Scientist: The target is acylphosphatase from Neoptera: MFRRNPEKKWWSSFTTVSAMTAKAVDFEVFGKVQGVFFRKHTKEQAEKLGLRGWCKNTAQGTVLGHMQGPDDKIESMMLWLKTKGSPASKIEKCEFRNQAELTDYTFVDFNIRKD

The starting binder is: QRLRGLDVEGFMRELRRRNPKAVEQVEIFLAEYGEELVELVERRDERAILRLMREYREYFDDMTEERREAPVELLRFFGASPEIVEAVRRYLRQ

Modelled complex:
């Protein structure tokens, strides 16, 4: 199934796996993470994983954000946020808060927020 | 030999001496966009260069005069035309 799923053609390619196990997670990344394109790379990585949400710089020098998506993609993003980030970043730690199961998505894309 | 044969290390040493506060930002910018910037200068693609200057302005919050001038010096070093250099200078001073 894709844009239009005719009954006979069921390449339930992507539609046979519904996002029934979706999660929401808040994150905060500490270290050298501002002025190093961290938010740009976070958005790009989230888009690759099909995640929704937002991120922003804080006055405390961190990157704060929220993400929603399938459980396995959230886990992949959490690992990326802890260990990789943008090329010029130096991640000292990453905190995850308010993990919750979702019944409905509340964002449609992933965007960088301003203060 | 063309833009890639440029003595970037020498440029960065000089920038460090004159404008140390811009050095880190320029290094980070070159790591992110350096290859693309070289190609855009070679093609004289002013619009695309200005898009990259928007990225510079967007991601580096403390835009002192020194930090506005560093990309202008970089573009001269990469051989950008005087017209492109001046367009970037005007843009970053807005």
């Amino acid at each position: 199934m894709f844009r239009r799923n005719p009954e006979k053609k069921w390449w339930s390619s992507f539609t046979t796996v519904s996002a029934m196990t979706a999660k929401a997670v808040d994150f905060e990344v500490f270290g050298k993470v501002q002025g190093v394109f961290f938010r740009k790379h976070t958005k790009e990585q989230a888009e690759k994983l099909g995640l929704r949400g937002w991120c922003k710089n804080t006055a405390q020098g961190t990157v704060l954000g929220h993400m929603q998506g399938p459980d396995d993609k959230i886990e992949s993003m959490m690992l990326w946020l802890k260990t990789k980030g943008s090329p010029a970043s130096k991640i000292e730690k990453c905190e995850f808060r308010n993990q919750a199961e979702l019944t409905d998505y509340t964002f449609v894309d992933f965007n960088i927020r301003k203060d | 030999q063309r833009l890639r044969g440029l003595d970037v290390e020498g440029f960065m040493r000089e920038l460090r001496r004159r404008n140390p506060k811009a050095v880190e930002q320029v290094e980070i910018f070159l790591a992110e966009y350096g290859e693309e910037l070289v190609e855009l200068v070679e093609r004289r693609d002013e619009r695309a260069i200005l898009r990259l200057m928007r990225e510079y302005r967007e991601y580096f919050d403390d835009m002192t005069e020194e930090r506005r001038e560093a990309p202008v010096e970089l573009l001269r070093f990469f051989g950008a035309s005087p017209e492109i250099v001046e367009a970037v200078r005007r843009y970053l001073r807005q």

All structures and binding effects here are computed, and would need confirming by experiment.

Binder E24 forms a salt bridge with target K32, while binder E32 touches target F37, pairs with K40 and hydrogen-bonds to H41. Would E24Y+E32Q bind any differently?

Colleague: Yes, far more weakly in the prediction, with no reliable pose. Removing acids that face target lysines probably contributes. The starting binder remains the parent sequence.

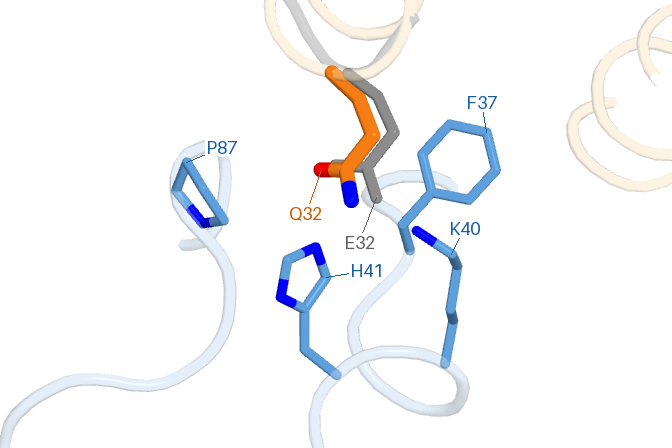
E32Q overlaid on the earlier pose, with the old side chain gray, the new orange, and target F37, K40, H41 and P87 blue. In every panel, a dashed line is a polar contact in that particular model; the description keeps to bonds found in a majority of the models.

Scientist: Binder I28 nestles against target V36, F37 and A88. Would I28M+E32Y, also replacing the partner of target K40, hold on more firmly?

Colleague: No, the predicted hold is far weaker, and no convincing placement emerges. Disturbed packing or lost charge could be responsible.

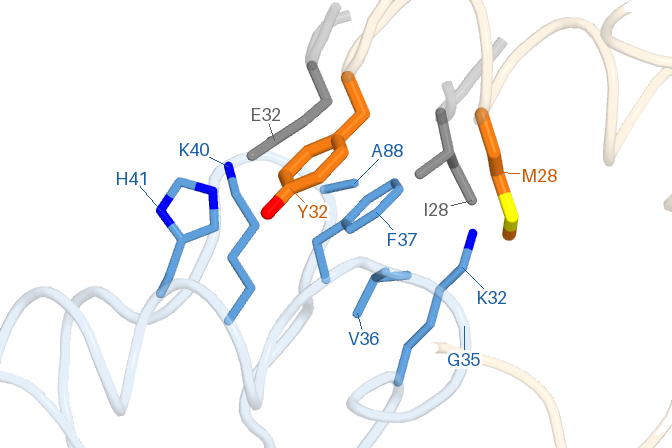
I28M+E32Y overlaid on the earlier pose, near target V36, F37, K40, H41 and A88.

Scientist: Binder R67, in helix 4, makes no lasting target contact. Would you expect R67Q to destabilise the complex?

Colleague: No, predicted stability stays about the same. The glutamine is equally unengaged, although binder Y59 gains contact with target I112. The change is not kept.

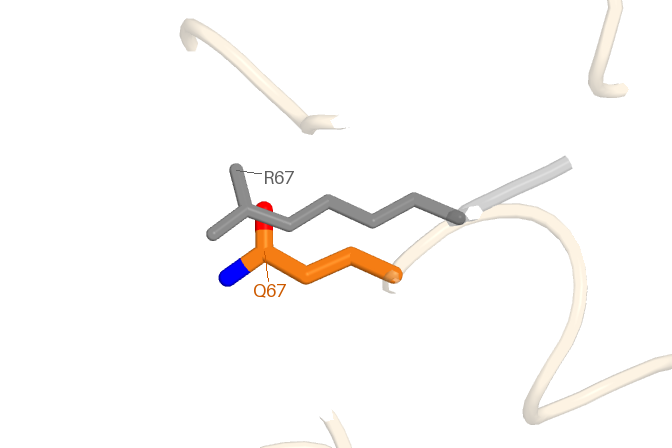
R67Q, with no target residue near enough to draw.

Scientist: Binder Y59, in helix 3, lies against target F37, R39 and K40. Is E24R+Y59F, also replacing the partner of target K32, a gain-of-binding mutant?

Colleague: No, it is predicted to lose binding. The phenylalanine keeps that packing and adds target I112, but the arginine only grazes target A88. The lost salt bridge seems the likelier cause.

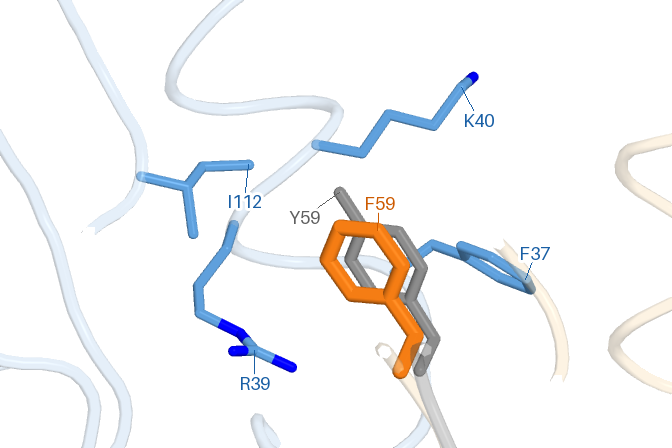
Y59F beside target F37, R39, K40 and I112.

Scientist: Would E24K alone, reversing the charge paired with target K32, alter binding?

Colleague: Yes, modelled binding is weaker. The new lysine sits near target K32, so repulsion probably replaces attraction.

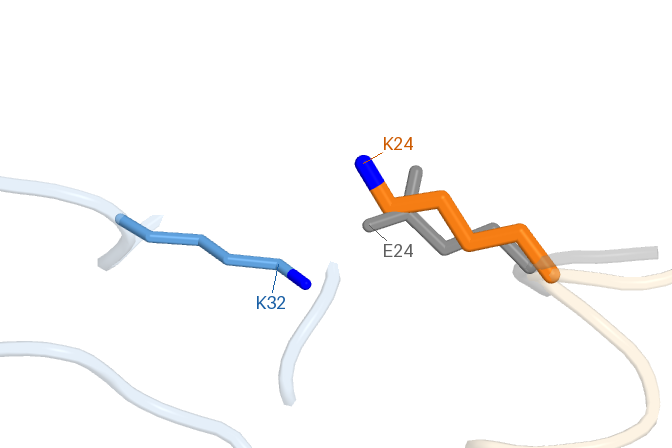
E24K beside target K32.

Scientist: Would E32Q alone, at the contact with target F37, K40 and H41, give a firmer grip?

Colleague: No, the computed grip is looser. Glutamine still touches target F37 and hydrogen-bonds to H41, but loses the K40 salt bridge and the packing against H41. With the shape so similar, charge appears to matter.

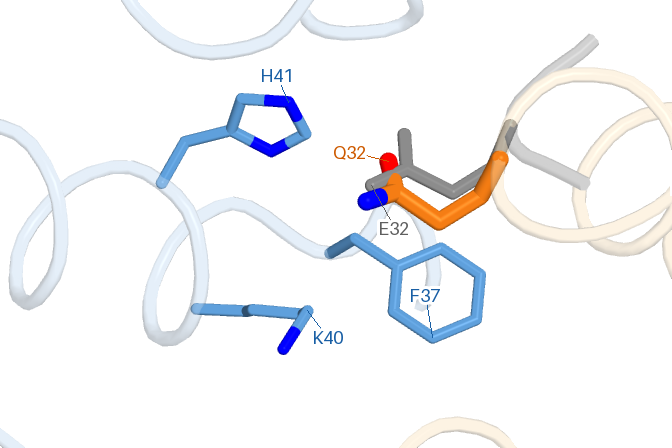
E32Q beside target F37, K40 and H41.

Scientist: Binder E55 only brushes target F37 and K40, which binder E32 engages closely. Would E32G+E55L destabilise the complex?

Colleague: Yes, it is predicted to be greatly destabilised, with no dependable pose. Glycine removes the side chain and may loosen binder helix 2, though the leucine's effect cannot be separated.

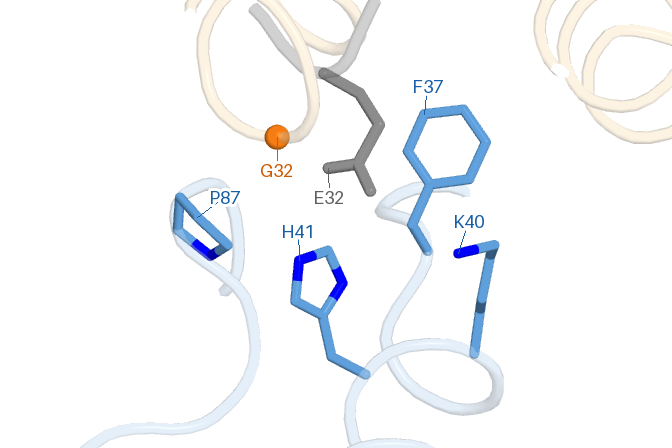
E32G with target F37, K40, H41 and P87.

Scientist: Binder Y33 rests on target F37 and K40, and binder loop residue F60 on target G35 and F37. Does Y33Q+F60W gain binding?

Colleague: No, predicted binding falls. Tryptophan keeps the loop's contacts and binder D61 gains a salt bridge with target R39, but the glutamine scarcely reaches target K40. Losing the tyrosine ring or enlarging the loop residue may outweigh the gain.

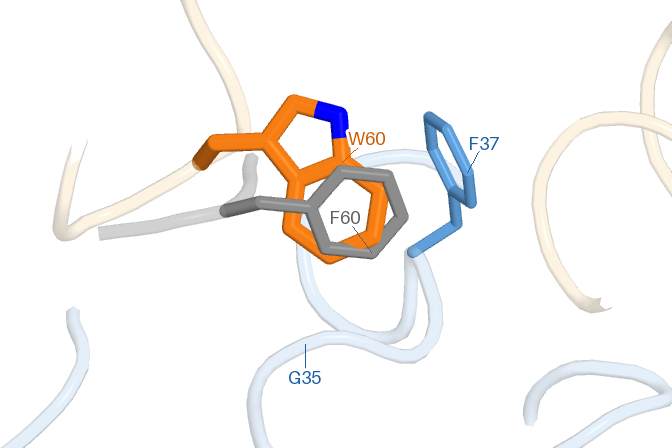
F60W beside target G35 and F37.

Scientist: Binder A22 has no persistent contact, while I28 covers target V36, F37 and A88. Would A22L+I28E bind differently from the parent sequence?

Colleague: Yes, it is expected to bind more weakly. The leucine stays unengaged. The glutamate pairs with target K32 and touches V36, but leaves F37 and A88. New contacts here and along binder helix 3 apparently cannot repay putting a charge on a nonpolar patch.

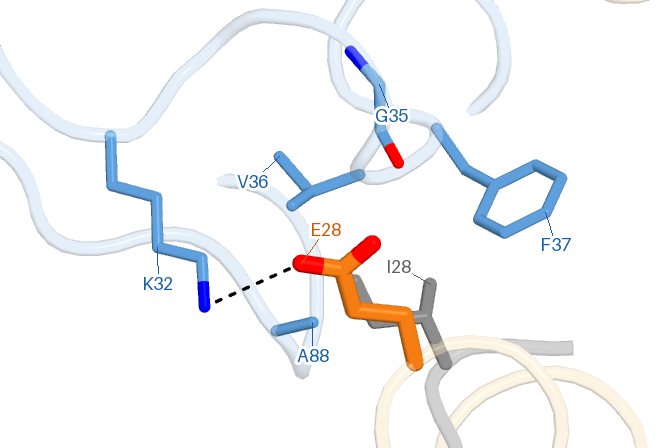
I28E among target K32, G35, V36, F37 and A88.

Scientist: Binder F60 touches target G35 and F37, while V85, in binder helix 5, has no regular target partner. Would F60S+V85A hold on more firmly?

Colleague: Yes, far more firmly by prediction, and it becomes the parent sequence. Neither new residue keeps a target contact, but the pose shifts. Binder E55 now pairs with target K40, binder Y56 meets target F37, and binder Y59 trades packing on target R39 for I112. Removing the bulky ring may let helix 3 settle better, although neither change is tested alone.

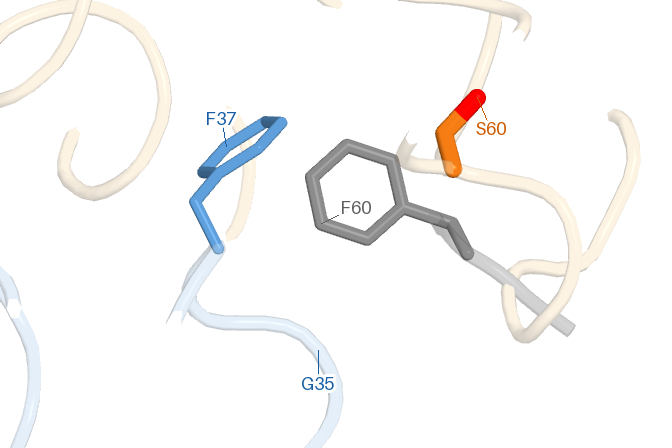
F60S with target G35 and F37.

Scientist: Binder Y33 now touches target F37 and hydrogen-bonds to K40, and binder E24 still pairs with target K32. Would you expect E24R+Y33A to destabilise this complex?

Colleague: Yes, modelled stability drops. The arginine only skims the target, and the alanine loses contact. The binder shifts, gaining a salt bridge from its E58 to target R39 but losing the one from its E32 to target K40. Both changes plausibly unseat helix 2.

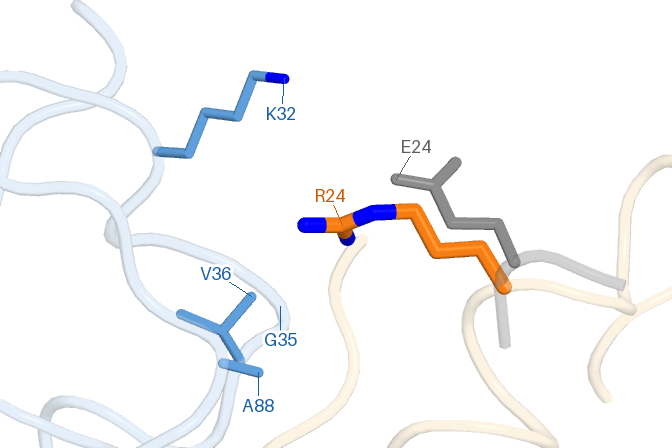
E24R near target K32, G35, V36 and A88.

Scientist: Binder I28 and Y33 both lean on target F37. Should I28E+Y33F count as a gain-of-binding mutant?

Colleague: No, the predicted loss is large. The glutamate pairs with target K32 but abandons the nonpolar patch. Phenylalanine stays on target F37 but lacks the hydroxyl for bonding to K40. Either loss could contribute.

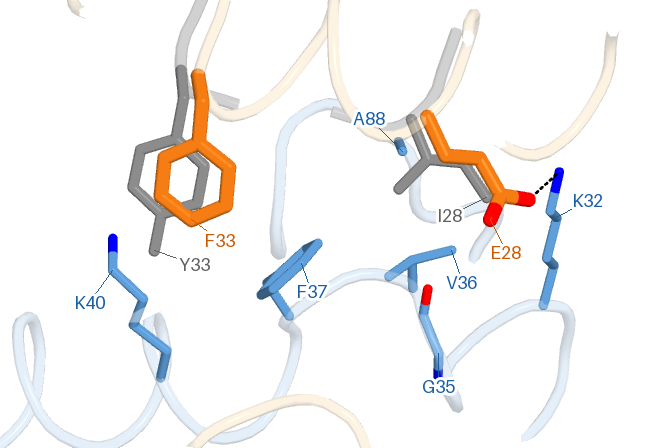
I28E+Y33F near target K32, V36, F37, K40 and A88.

Scientist: Would I28A+E32K, at the contacts with that patch and with target K40 and H41, make any difference to binding?

Colleague: Yes, computed binding is far weaker, and the placement is uncertain. Alanine probably underfills the patch, while lysine may repel target K40.

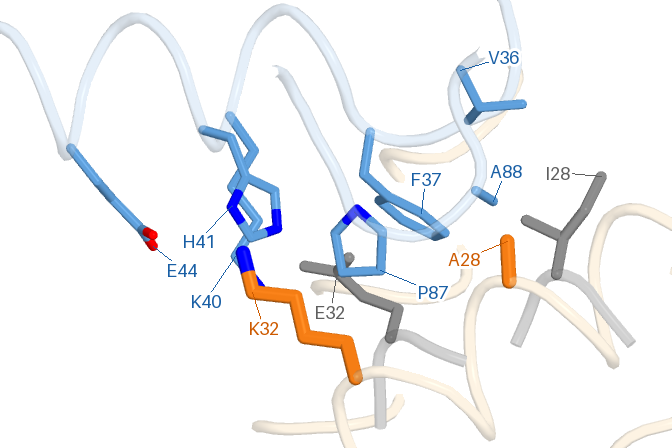
I28A+E32K overlaid on the earlier pose, near target V36, F37, K40, H41 and A88.

Scientist: Binder E58 just grazes target K114, while binder Y59 sits against target F37, K40 and I112. Would E58W+Y59L tighten the hold?

Colleague: No, the predicted hold is much looser. Tryptophan finds no stable partner, and leucine touches target G35 and F37 in a shifted pose. Binder E55 loses its salt bridge and Y56 its packing, suggesting that the ring at 59 helps position helix 3.

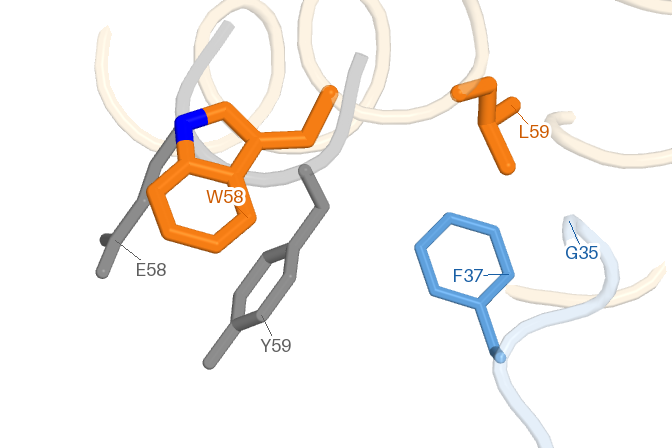
E58W+Y59L near target G35 and F37, with the old binder overlaid on the new pose.

Scientist: Would I28F alone, where isoleucine meets target V36, F37 and A88, destabilise the complex?

Colleague: Yes, severely, according to the prediction. The ring touches target V36 and A88 but misses F37, and binder Y33 loses its hydrogen bond to target K40. Shape seems to matter here as well as hydrophobicity.

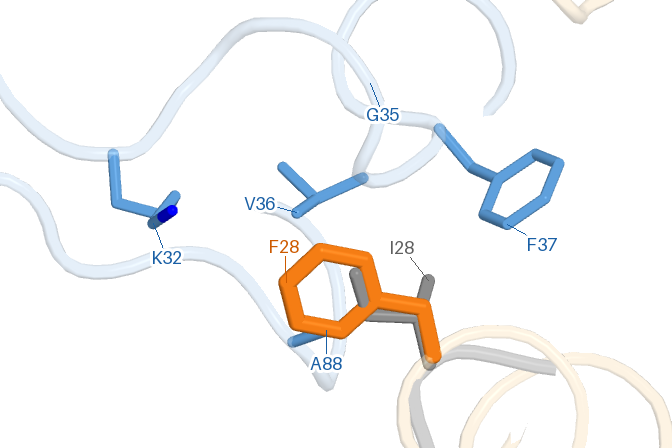
I28F among target K32, G35, V36, F37 and A88.

Scientist: Binder S60 makes no sustained target contact. Is S60M a gain-of-binding change?

Colleague: Yes, it is predicted to gain binding, and it is kept. Methionine reaches target G35 and F37, and binder Y59 adds a backbone hydrogen bond with target R39, although binder Y33, D61 and D62 lose polar contacts. A flexible chain may restore the loop's packing without an aromatic ring's bulk.

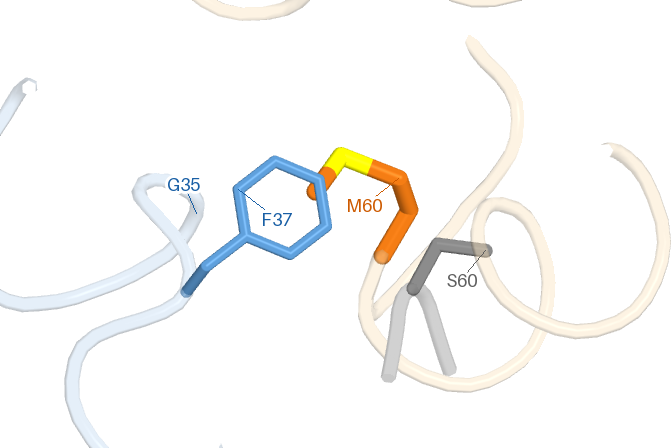
S60M beside target G35 and F37.

Scientist: Which design comes out best overall?

Colleague: The one carrying F60M+V85A relative to the start, with far stronger predicted binding: QRLRGLDVEGFMRELRRRNPKAVEQVEIFLAEYGEELVELVERRDERAILRLMREYREYMDDMTEERREAPVELLRFFGASPEIAEAVRRYLRQ

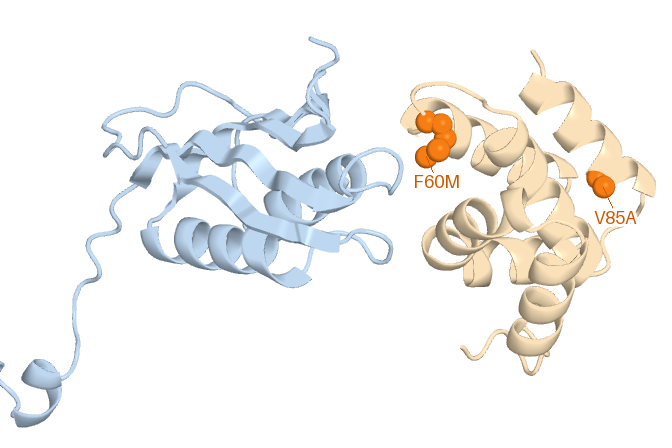
The final complex, with the target pale blue, the binder pale orange and the F60M+V85A side chains as orange spheres.

Scientist: What does this target want from a binder?

Colleague: The predictions favor nonpolar packing around target F37, flanked by acids facing the target's lysines. On binder helix 2, that means isoleucine at 28, probably tyrosine at 33, and glutamates at 24 and 32 for target K32 and K40 respectively. On helix 3, binder E55 also pairs with target K40, while binder Y56 and Y59 bring rings to target F37. At binder loop position 60, methionine is favored over serine, and possibly over aromatics.

They disfavor positive charge at binder position 24, losing the acid at 32, and phenylalanine at 28. Paired changes also caution against charge at 28 and removing the rings at 33 or 59.